The surface this nanobody covered, on a helix-turn-helix protein from Luteimonas, is a patch of helices and connecting loops where hydrophobic and charged side chains sit close together. All the structures and binding effects here are computed predictions, so they may be mistaken.

Target sequence: MSIWATIVCDLEGQGWSLTELGKAIGLSPQAVSDIKQGRTKAPSGMAAVRLHEIHQRIVQPAANDDTAPTEGEGTGNG

Starting nanobody: QVQLVESGGGSVQAGGSLRLSCAASGKTDSIGTMGWFRQAPGKEREGVAALATDDGETYYADSVKGRFTVSLDNAKNTVYLQMNSLKPEDTALYYCAASEFSLSLSSLPRLVDYWGQGTQVTVSA

The two are predicted to dock like this:
């Protein structure tokens, strides 16, 4: 299994669909499936960069995931 | 690098409508998705709606489909959430969110790059 097929499988294990991955990296779902199944060895240039970046963020999430405002930090306008 | 400012929150009776706005400023060329999340006190934040800025695709949580509409003014980099037929269960702090990736609503939570401050929506029975 290529490293790229492994990356796709890892992201599916994290709840990503092939459609969602394709959208995020600029490929059709079929093109992502081809990578997953080994029919295509690697994605093209920018798709590879994006796929790798998403994998790093999802599989190895940053320690600062609490930066999201999950409580009433905003100012309300009445 | 990107700042998000929400407005339009407030109080309304059940069945009423509100429109939220989220203006993005800064390096807005890098934004691939803008979306709305909400959180009631003591509950997990949940995705409400999202819009991919590159192709205009929109996504909605099942609980708001048919009632809420997300839209984008490209010229102003401002996303809107039109909320119709509001219910008390829609009461929450609503947050604008942006990601550099082109994402669906289900993918967005783990890849948000920028958050707004939040705007309160309160729906009375």
């Amino acid at each position: 299994m290529s490293i790229w097929a492994t990356i796709v499988c890892d992201l599916e294990g994290q709840g990503w669909s092939l459609t969602e991955l394709g959208k995020a990296i600029g490929l059709s779902p079929q093109a992502v499936s081809d990578i997953k199944q080994g029919r295509t060895k690697a994605p093209s240039g920018m798709a590879a960069v994006r796929l790798h970046e998403i994998h790093q963020r999802i599989v190895q999430p940053a320690a600062n995931d609490d930066t999201a405002p999950t409580e009433g930090e905003g100012t309300g306008n009445g | 690098q990107v700042q998000l400012v929400e407005s339009g929150g407030g109080s309304v009776q059940a069945g009423g409508s509100l429109r939220l706005s989220c203006a993005a400023s800064g390096k807005t060329d890098s934004i691939g998705t803008m979306g709305w999340f909400r959180q009631a006190p003591g509950k997990e934040r949940e995705g409400v709606a999202a819009l991919a800025t590159d192709d205009g695709e929109t996504y909605y949580a099942d609980s708001v489909k048919g009632r809420f509409t997300v839209s984008l003014d490209n010229a102003k980099n401002t996303v809107y959430l039109q909320m119709n037929s509001l219910k008390p269960e829609d009461t929450a702090l609503y947050y604008c969110a942006a990601s550099e990736f082109s994402l669906s609503l289900s993918s967005l939570p783990r890849l948000v790059d920028y958050w707004g401050q939040g705007t309160q929506v309160t729906v009375s029975a």

Numbering runs straight along each chain, not by an antibody scheme. Mutations were always in the binder, made on the best design so far, which I'll call the template. At the start, most contacts came from CDR3, with others from CDR2 and the framework.

Round 1 paired S106I and S107R in CDR3, where S106 had hydrogen-bonded to target E20 and S107 had rested on target W16. Versus the template, the variant was probably a far weaker binder. It had no reliable pose to inspect, but isoleucine cannot supply that hydrogen bond.

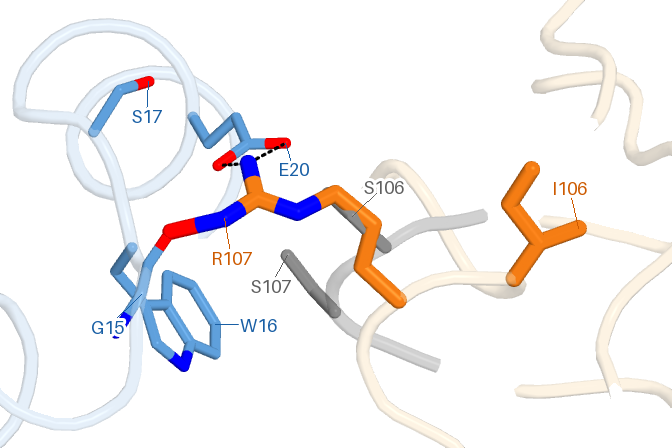
S106I and S107R near target G15, W16 and E20, with old side chains gray, new ones orange and target residues blue. The close-ups each come from a single predicted structure, whose polar contacts are dashed; the description keeps to bonds found in a majority of the models.

Round 2 tried L103T and S107L at two CDR3 positions touching target W16. The model expected binding to fall. No placement was convincing, though the smaller, more polar threonine may have covered the tryptophan less well.

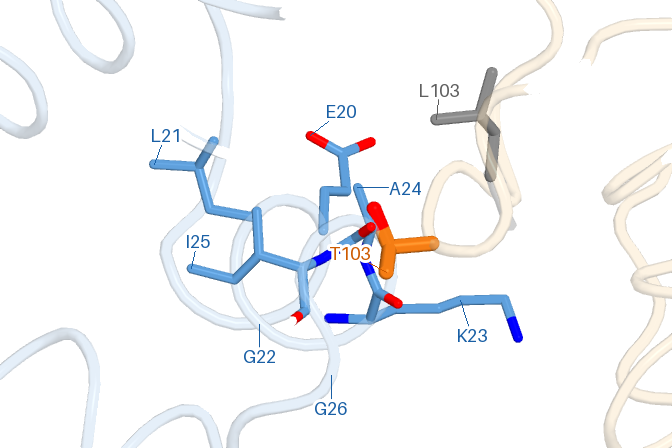
L103T overlaid on the template's pose, near target E20, K23 and A24.

Round 3 moved to CDR2 with D55H and Y59G. D55 had formed a salt bridge with target K23, which Y59 only grazed. The pair was expected to lower affinity. The pose was uncertain, and losing a negative charge beside the lysine is one plausible cause.

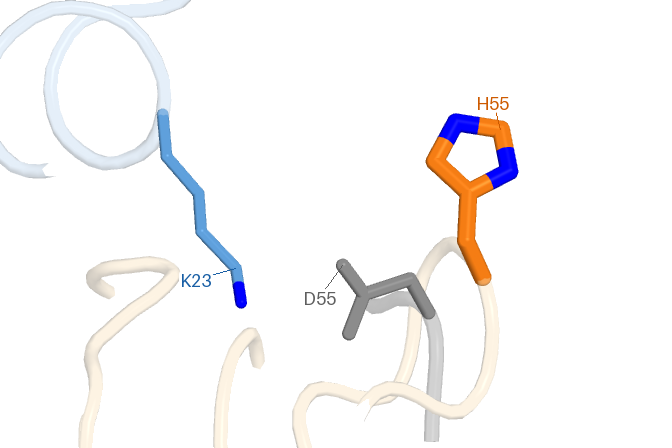
D55H beside target K23.

Round 4 combined S106F, at the serine bonded to target E20, with L111F, at a CDR3 leucine nestled among target W16, I54, R57 and I58. The predicted interaction was much weaker than the template's. With no dependable pose, I can only suggest that one ring cost a polar contact and the other fitted its hydrophobic site poorly.

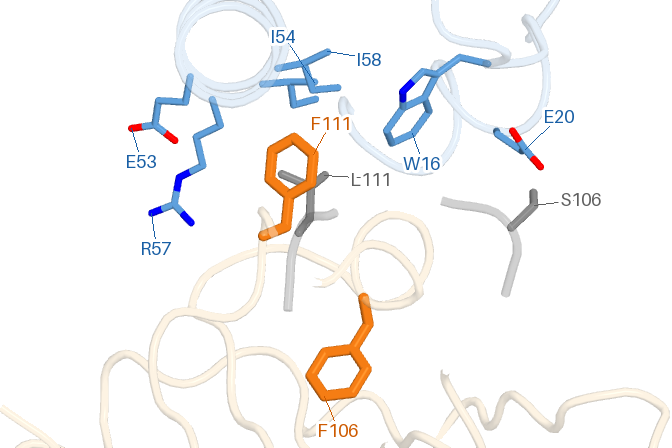
L111F and S106F with target W16, E20, I54, R57 and I58.

Round 5 brought S107N and L111G, replacing the serine on target W16 and that same nestled leucine. The predicted advantage went heavily to the template. The model could not settle on a complex, perhaps because glycine left nothing to fill the leucine's place.

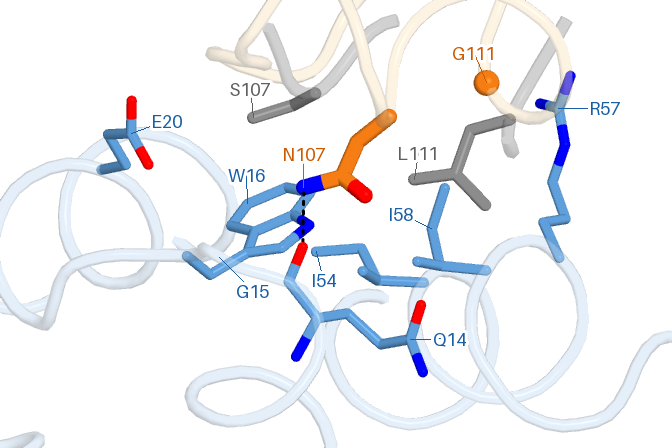
S107N and L111G near target W16, I54, R57 and I58.

Round 6 again changed the leucine with L111G, now alongside D113T at a CDR3 aspartate salt-bridged to target R57. This was probably a far weaker binder than the template. No trustworthy pose emerged, but the mutations removed both a hydrophobic side chain and a charge from around that arginine.

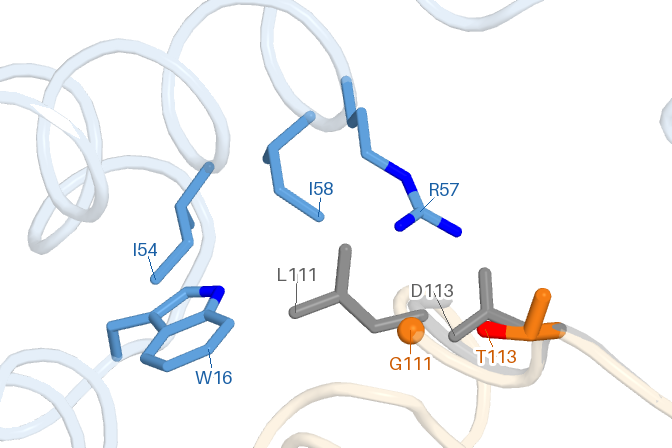
L111G and D113T overlaid on the template's pose, with target W16, I54, R57 and I58.

Round 7 tested E57S and F101W. Binder E57 in CDR2 had paired with target K23, while F101 in CDR3 lay against target R50, E53 and I54. The model expected binding to drop sharply and placed the variant without confidence. The lost charge, the larger ring or both could be responsible.

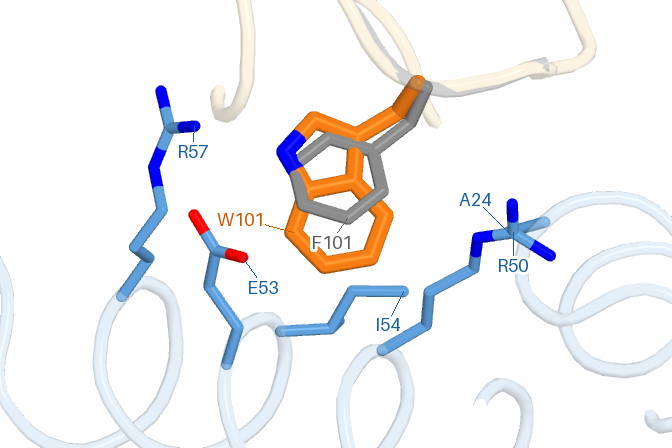
F101W overlaid on the template's pose, against target R50, E53 and I54.

Round 8 made D55N and S102R, both at partners of target K23: D55 through its salt bridge, and S102 in CDR3 through a hydrogen bond and close packing. Affinity was expected to decrease. The pose was unresolved, but removing an acid and adding a base would likely be unwelcome near a lysine.

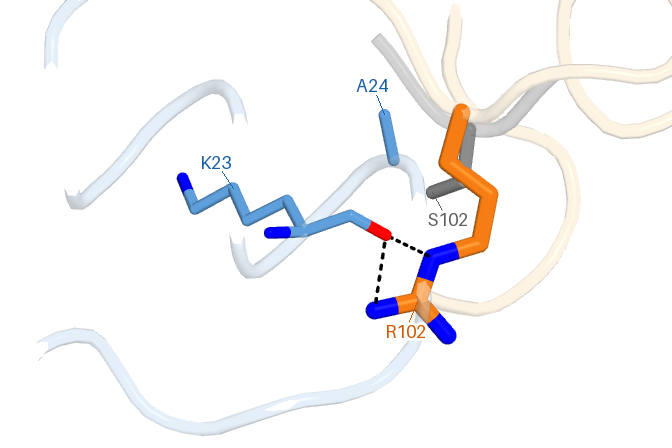
S102R near target K23 and A24.

Round 9 put F101L at the ring lying on target R50, E53 and I54, and S104F at a CDR3 serine that just brushed target E20. The modelled interaction was much weaker than the template's. Without a credible pose, I can't distinguish lost packing at 101 from crowding at 104.

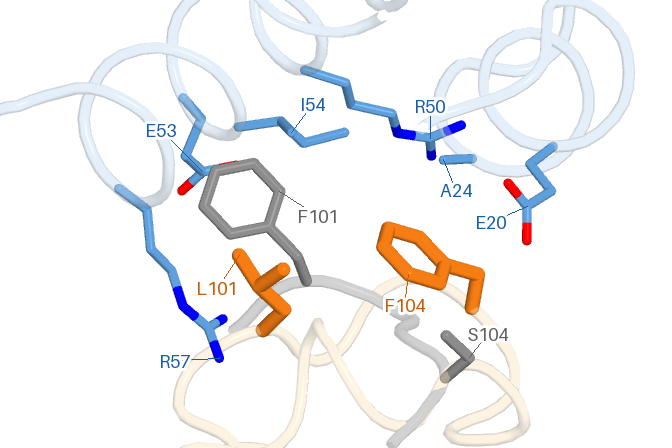
F101L and S104F near target E20, R50, E53 and I54.

Round 10 returned to the serine bonded to target E20 and the leucine among target W16, I54, R57 and I58, with S106R and L111M. The predicted advantage went strongly to the variant, which became the template. In a shifted pose, R106 formed a salt bridge with target E20 and a hydrogen bond to the target's G15 backbone. M111 kept all the leucine's partners and added a hydrogen bond from its backbone to target R57. Arginine plausibly supplied reach and a complementary charge, and methionine a flexible hydrophobic fit, though their shares can't be separated.

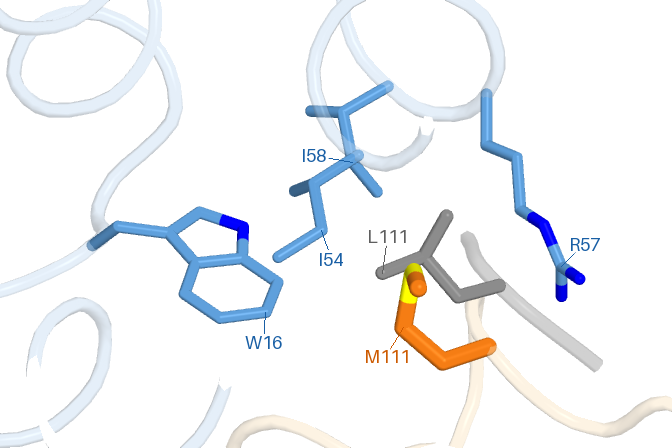
L111M among target W16, I54, R57 and I58.

Round 11 tried Y59W and F101P. Y59 now hydrogen-bonded to target K23, and F101 still lay on target R50, E53 and I54. Against the new template, this was probably a far weaker binder. Its pose was doubtful, but tryptophan lacks tyrosine's hydroxyl, and proline both removes the aromatic ring and constrains the loop.

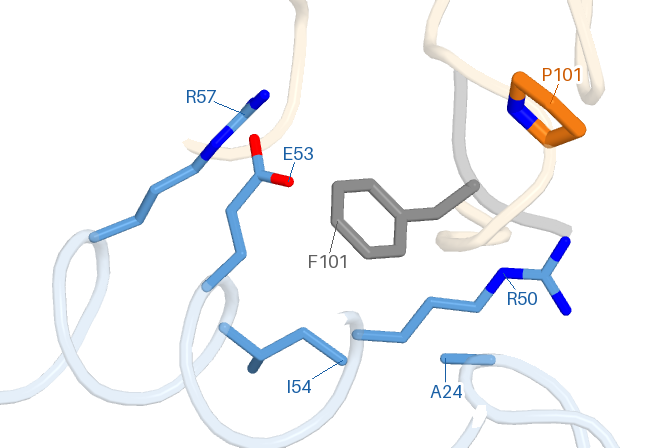
F101P overlaid on the template's pose, near target R50, E53 and I54.

Round 12 combined L105R, at a CDR3 position with no stable target contact, with S107F, at the serine on target W16. The model expected binding to rise, and both mutations entered the template. The pose shifted again, with R105 salt-bridging target E20 and hydrogen-bonding to the target's G15 backbone, while F107 had no lasting contact. Elsewhere, binder R106 settled on target W16, binder E57 paired with target K23, and binder R110 traded its contacts with target I58 for a backbone hydrogen bond to target R57. A second arginine at the glutamate is the tempting explanation, but F107 may have helped shape the loop.

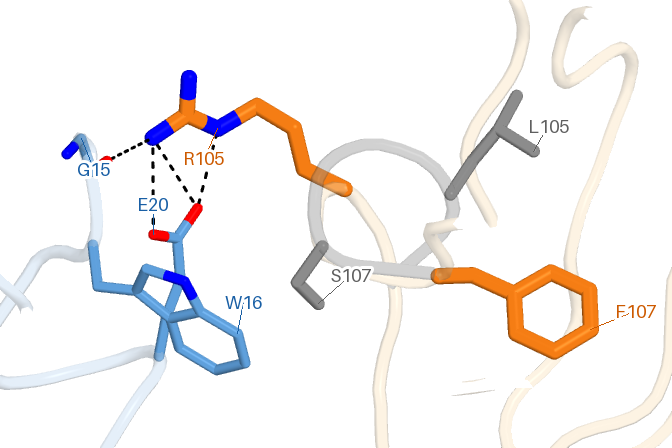
L105R and S107F near target G15, W16 and E20.

Round 13 made F101A and M111N, at the ring on target R50, E53 and I54 and the methionine among target W16, I54, R57 and I58. The pair was expected to reduce affinity greatly. No firm pose was found, which would fit the loss of hydrophobic cover from both residues touching target I54.

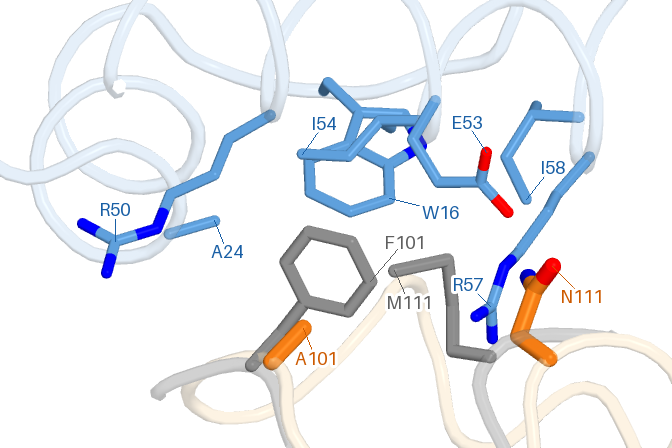
F101A and M111N overlaid on the template's pose, with target W16, R50, I54 and I58.

Round 14 tested S102A and L103G, where the serine had hydrogen-bonded to target K23 and the leucine had leaned on target W16. The predicted interaction was far weaker than the template's. A102 still touched the lysine without the hydrogen bond, and G103 only skimmed it. As the pose moved, binder F101 reached target A24, but R105 lost its bond to target G15 and M111 its packing on target R57. Trimming these side chains may have loosened the whole loop.

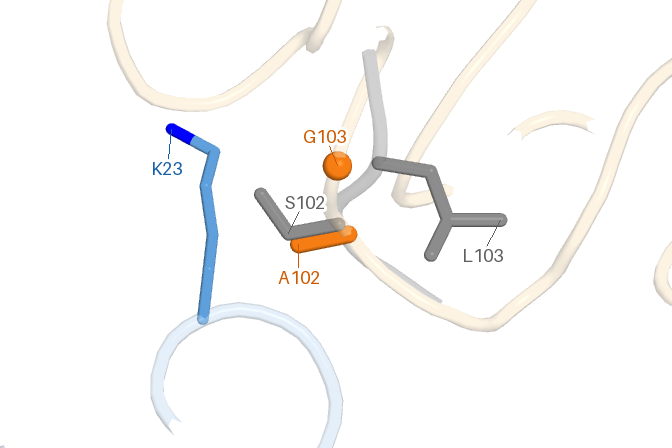
S102A and L103G near target K23, with the old binder overlaid on the new pose.

Round 15 paired L103Y, at the leucine on target W16, with R106F. R106 had lain along target W16 and E20, salt-bridging the latter and hydrogen-bonding to the target's Q14 backbone. The prediction favored the template by a wide margin. Y103 merely brushed target K23, and F106 target Q14. Binder R105 gained packing on target E20, but S102 let go of target K23. Apparently neither ring could replace the contacts given up.

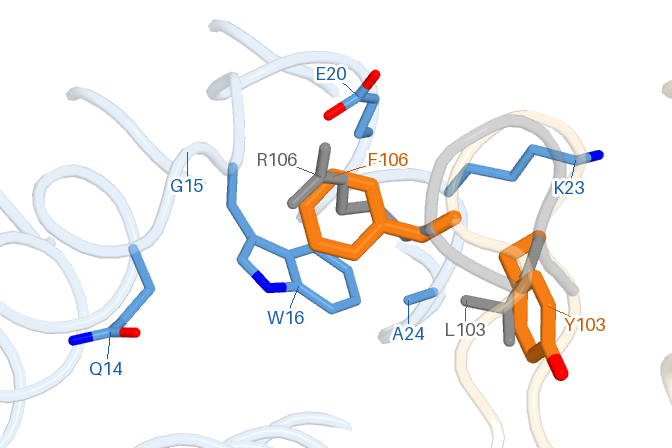
R106F and L103Y near target Q14, W16, E20 and K23.

Round 16 introduced E57F, at the binder glutamate paired with target K23, and F101Y, at the ring on target R50, E53 and I54. The variant was probably a weaker binder than the template. F57 hardly reached the lysine, while Y101 stayed on target R50 and I54 and hydrogen-bonded to target E53. That new bond may not have repaid the lost salt bridge, so tyrosine's own effect remains unclear.

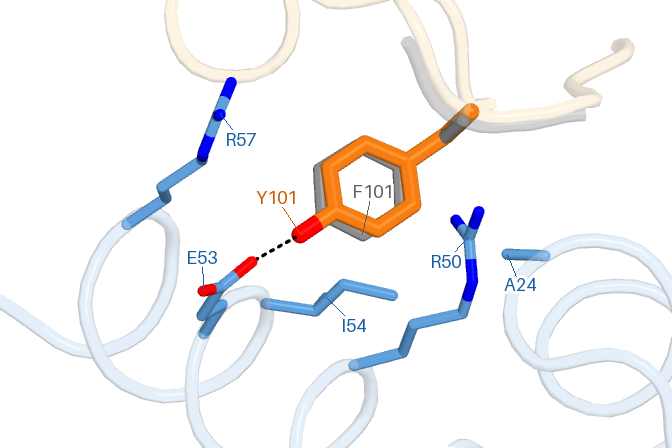
F101Y against target R50, E53 and I54.

Round 17 tried L103F and M111I. Both old residues had touched target W16, and the methionine also met target I54, R57 and I58. The model expected a steep fall in binding and offered no secure pose. Both replacements are hydrophobic, which suggests that shape mattered too.

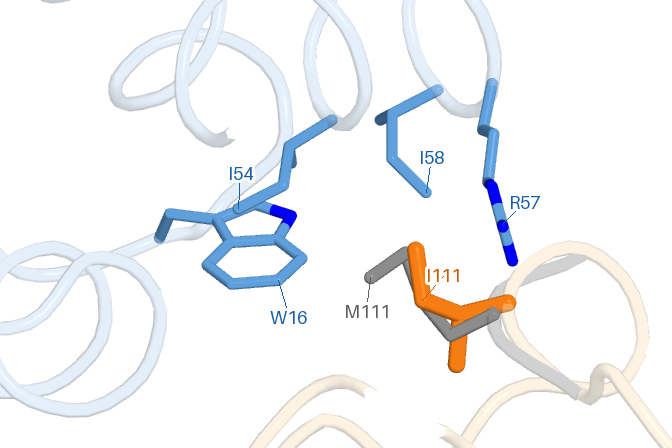
M111I overlaid on the template's pose, among target W16, I54, R57 and I58.

Round 18 combined F101L, at the ring on target R50, E53 and I54, with S104G, at a serine now just grazing target K23. Affinity was expected to decline. L101 kept target R50 and I54 but lost E53, and G104 still only grazed the lysine. The pose shifted, breaking the hydrogen bonds from binder S102 to target K23 and from binder R105 to target G15. A smaller side chain at 101 or a floppier backbone at 104 could explain this.

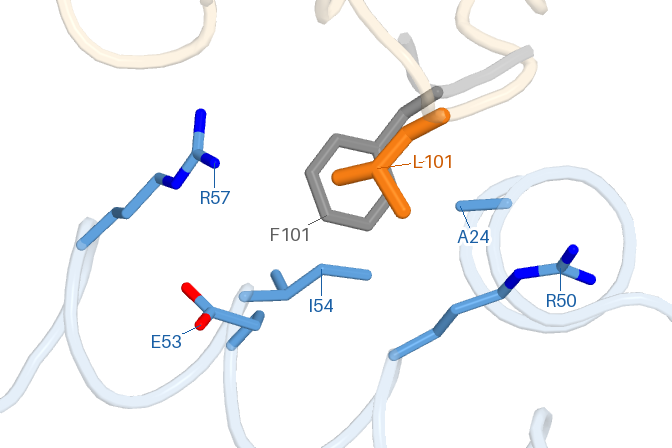
F101L near target R50, E53 and I54.

The best design overall came from round 12 and carried L105R, S106R, S107F and L111M. It was predicted to bind far better than the start, with a confidently modelled interface.

Final nanobody: QVQLVESGGGSVQAGGSLRLSCAASGKTDSIGTMGWFRQAPGKEREGVAALATDDGETYYADSVKGRFTVSLDNAKNTVYLQMNSLKPEDTALYYCAASEFSLSRRFLPRMVDYWGQGTQVTVSA

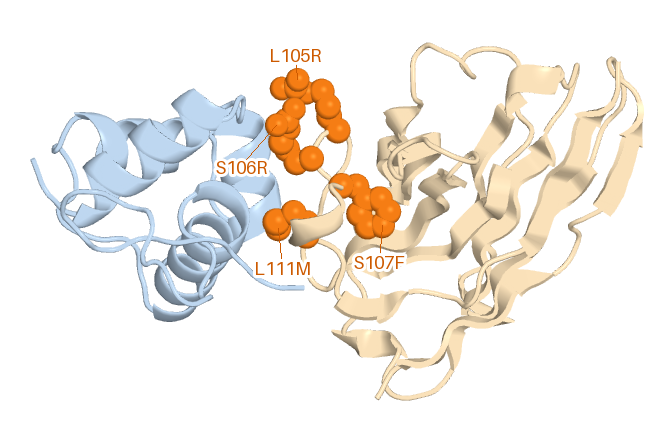
The final complex, with the target pale blue, the binder pale orange and side chains that differ from the start as orange spheres.

Since mutations always came in pairs, preferences at single positions are inferences. The predictions favor a hydrophobic core, with binder F101 on target R50, E53 and I54, L103 on target W16, and a flexible M111 among target W16, I54, R57 and I58. Around it they favor matched charges: binder arginines at 105 and 106 for target E20 and the nearby backbone, binder D54, D55 and E57 plus the S102 hydroxyl for target K23, and binder D113 for target R57, whose backbone also bonds to binder R110. They argue against removing those acids, putting hydrophobic residues at 106, or shrinking or reshaping the side chains at 101 and 103. At 111, small, polar, aromatic and beta-branched replacements all appeared only in designs predicted to bind much worse.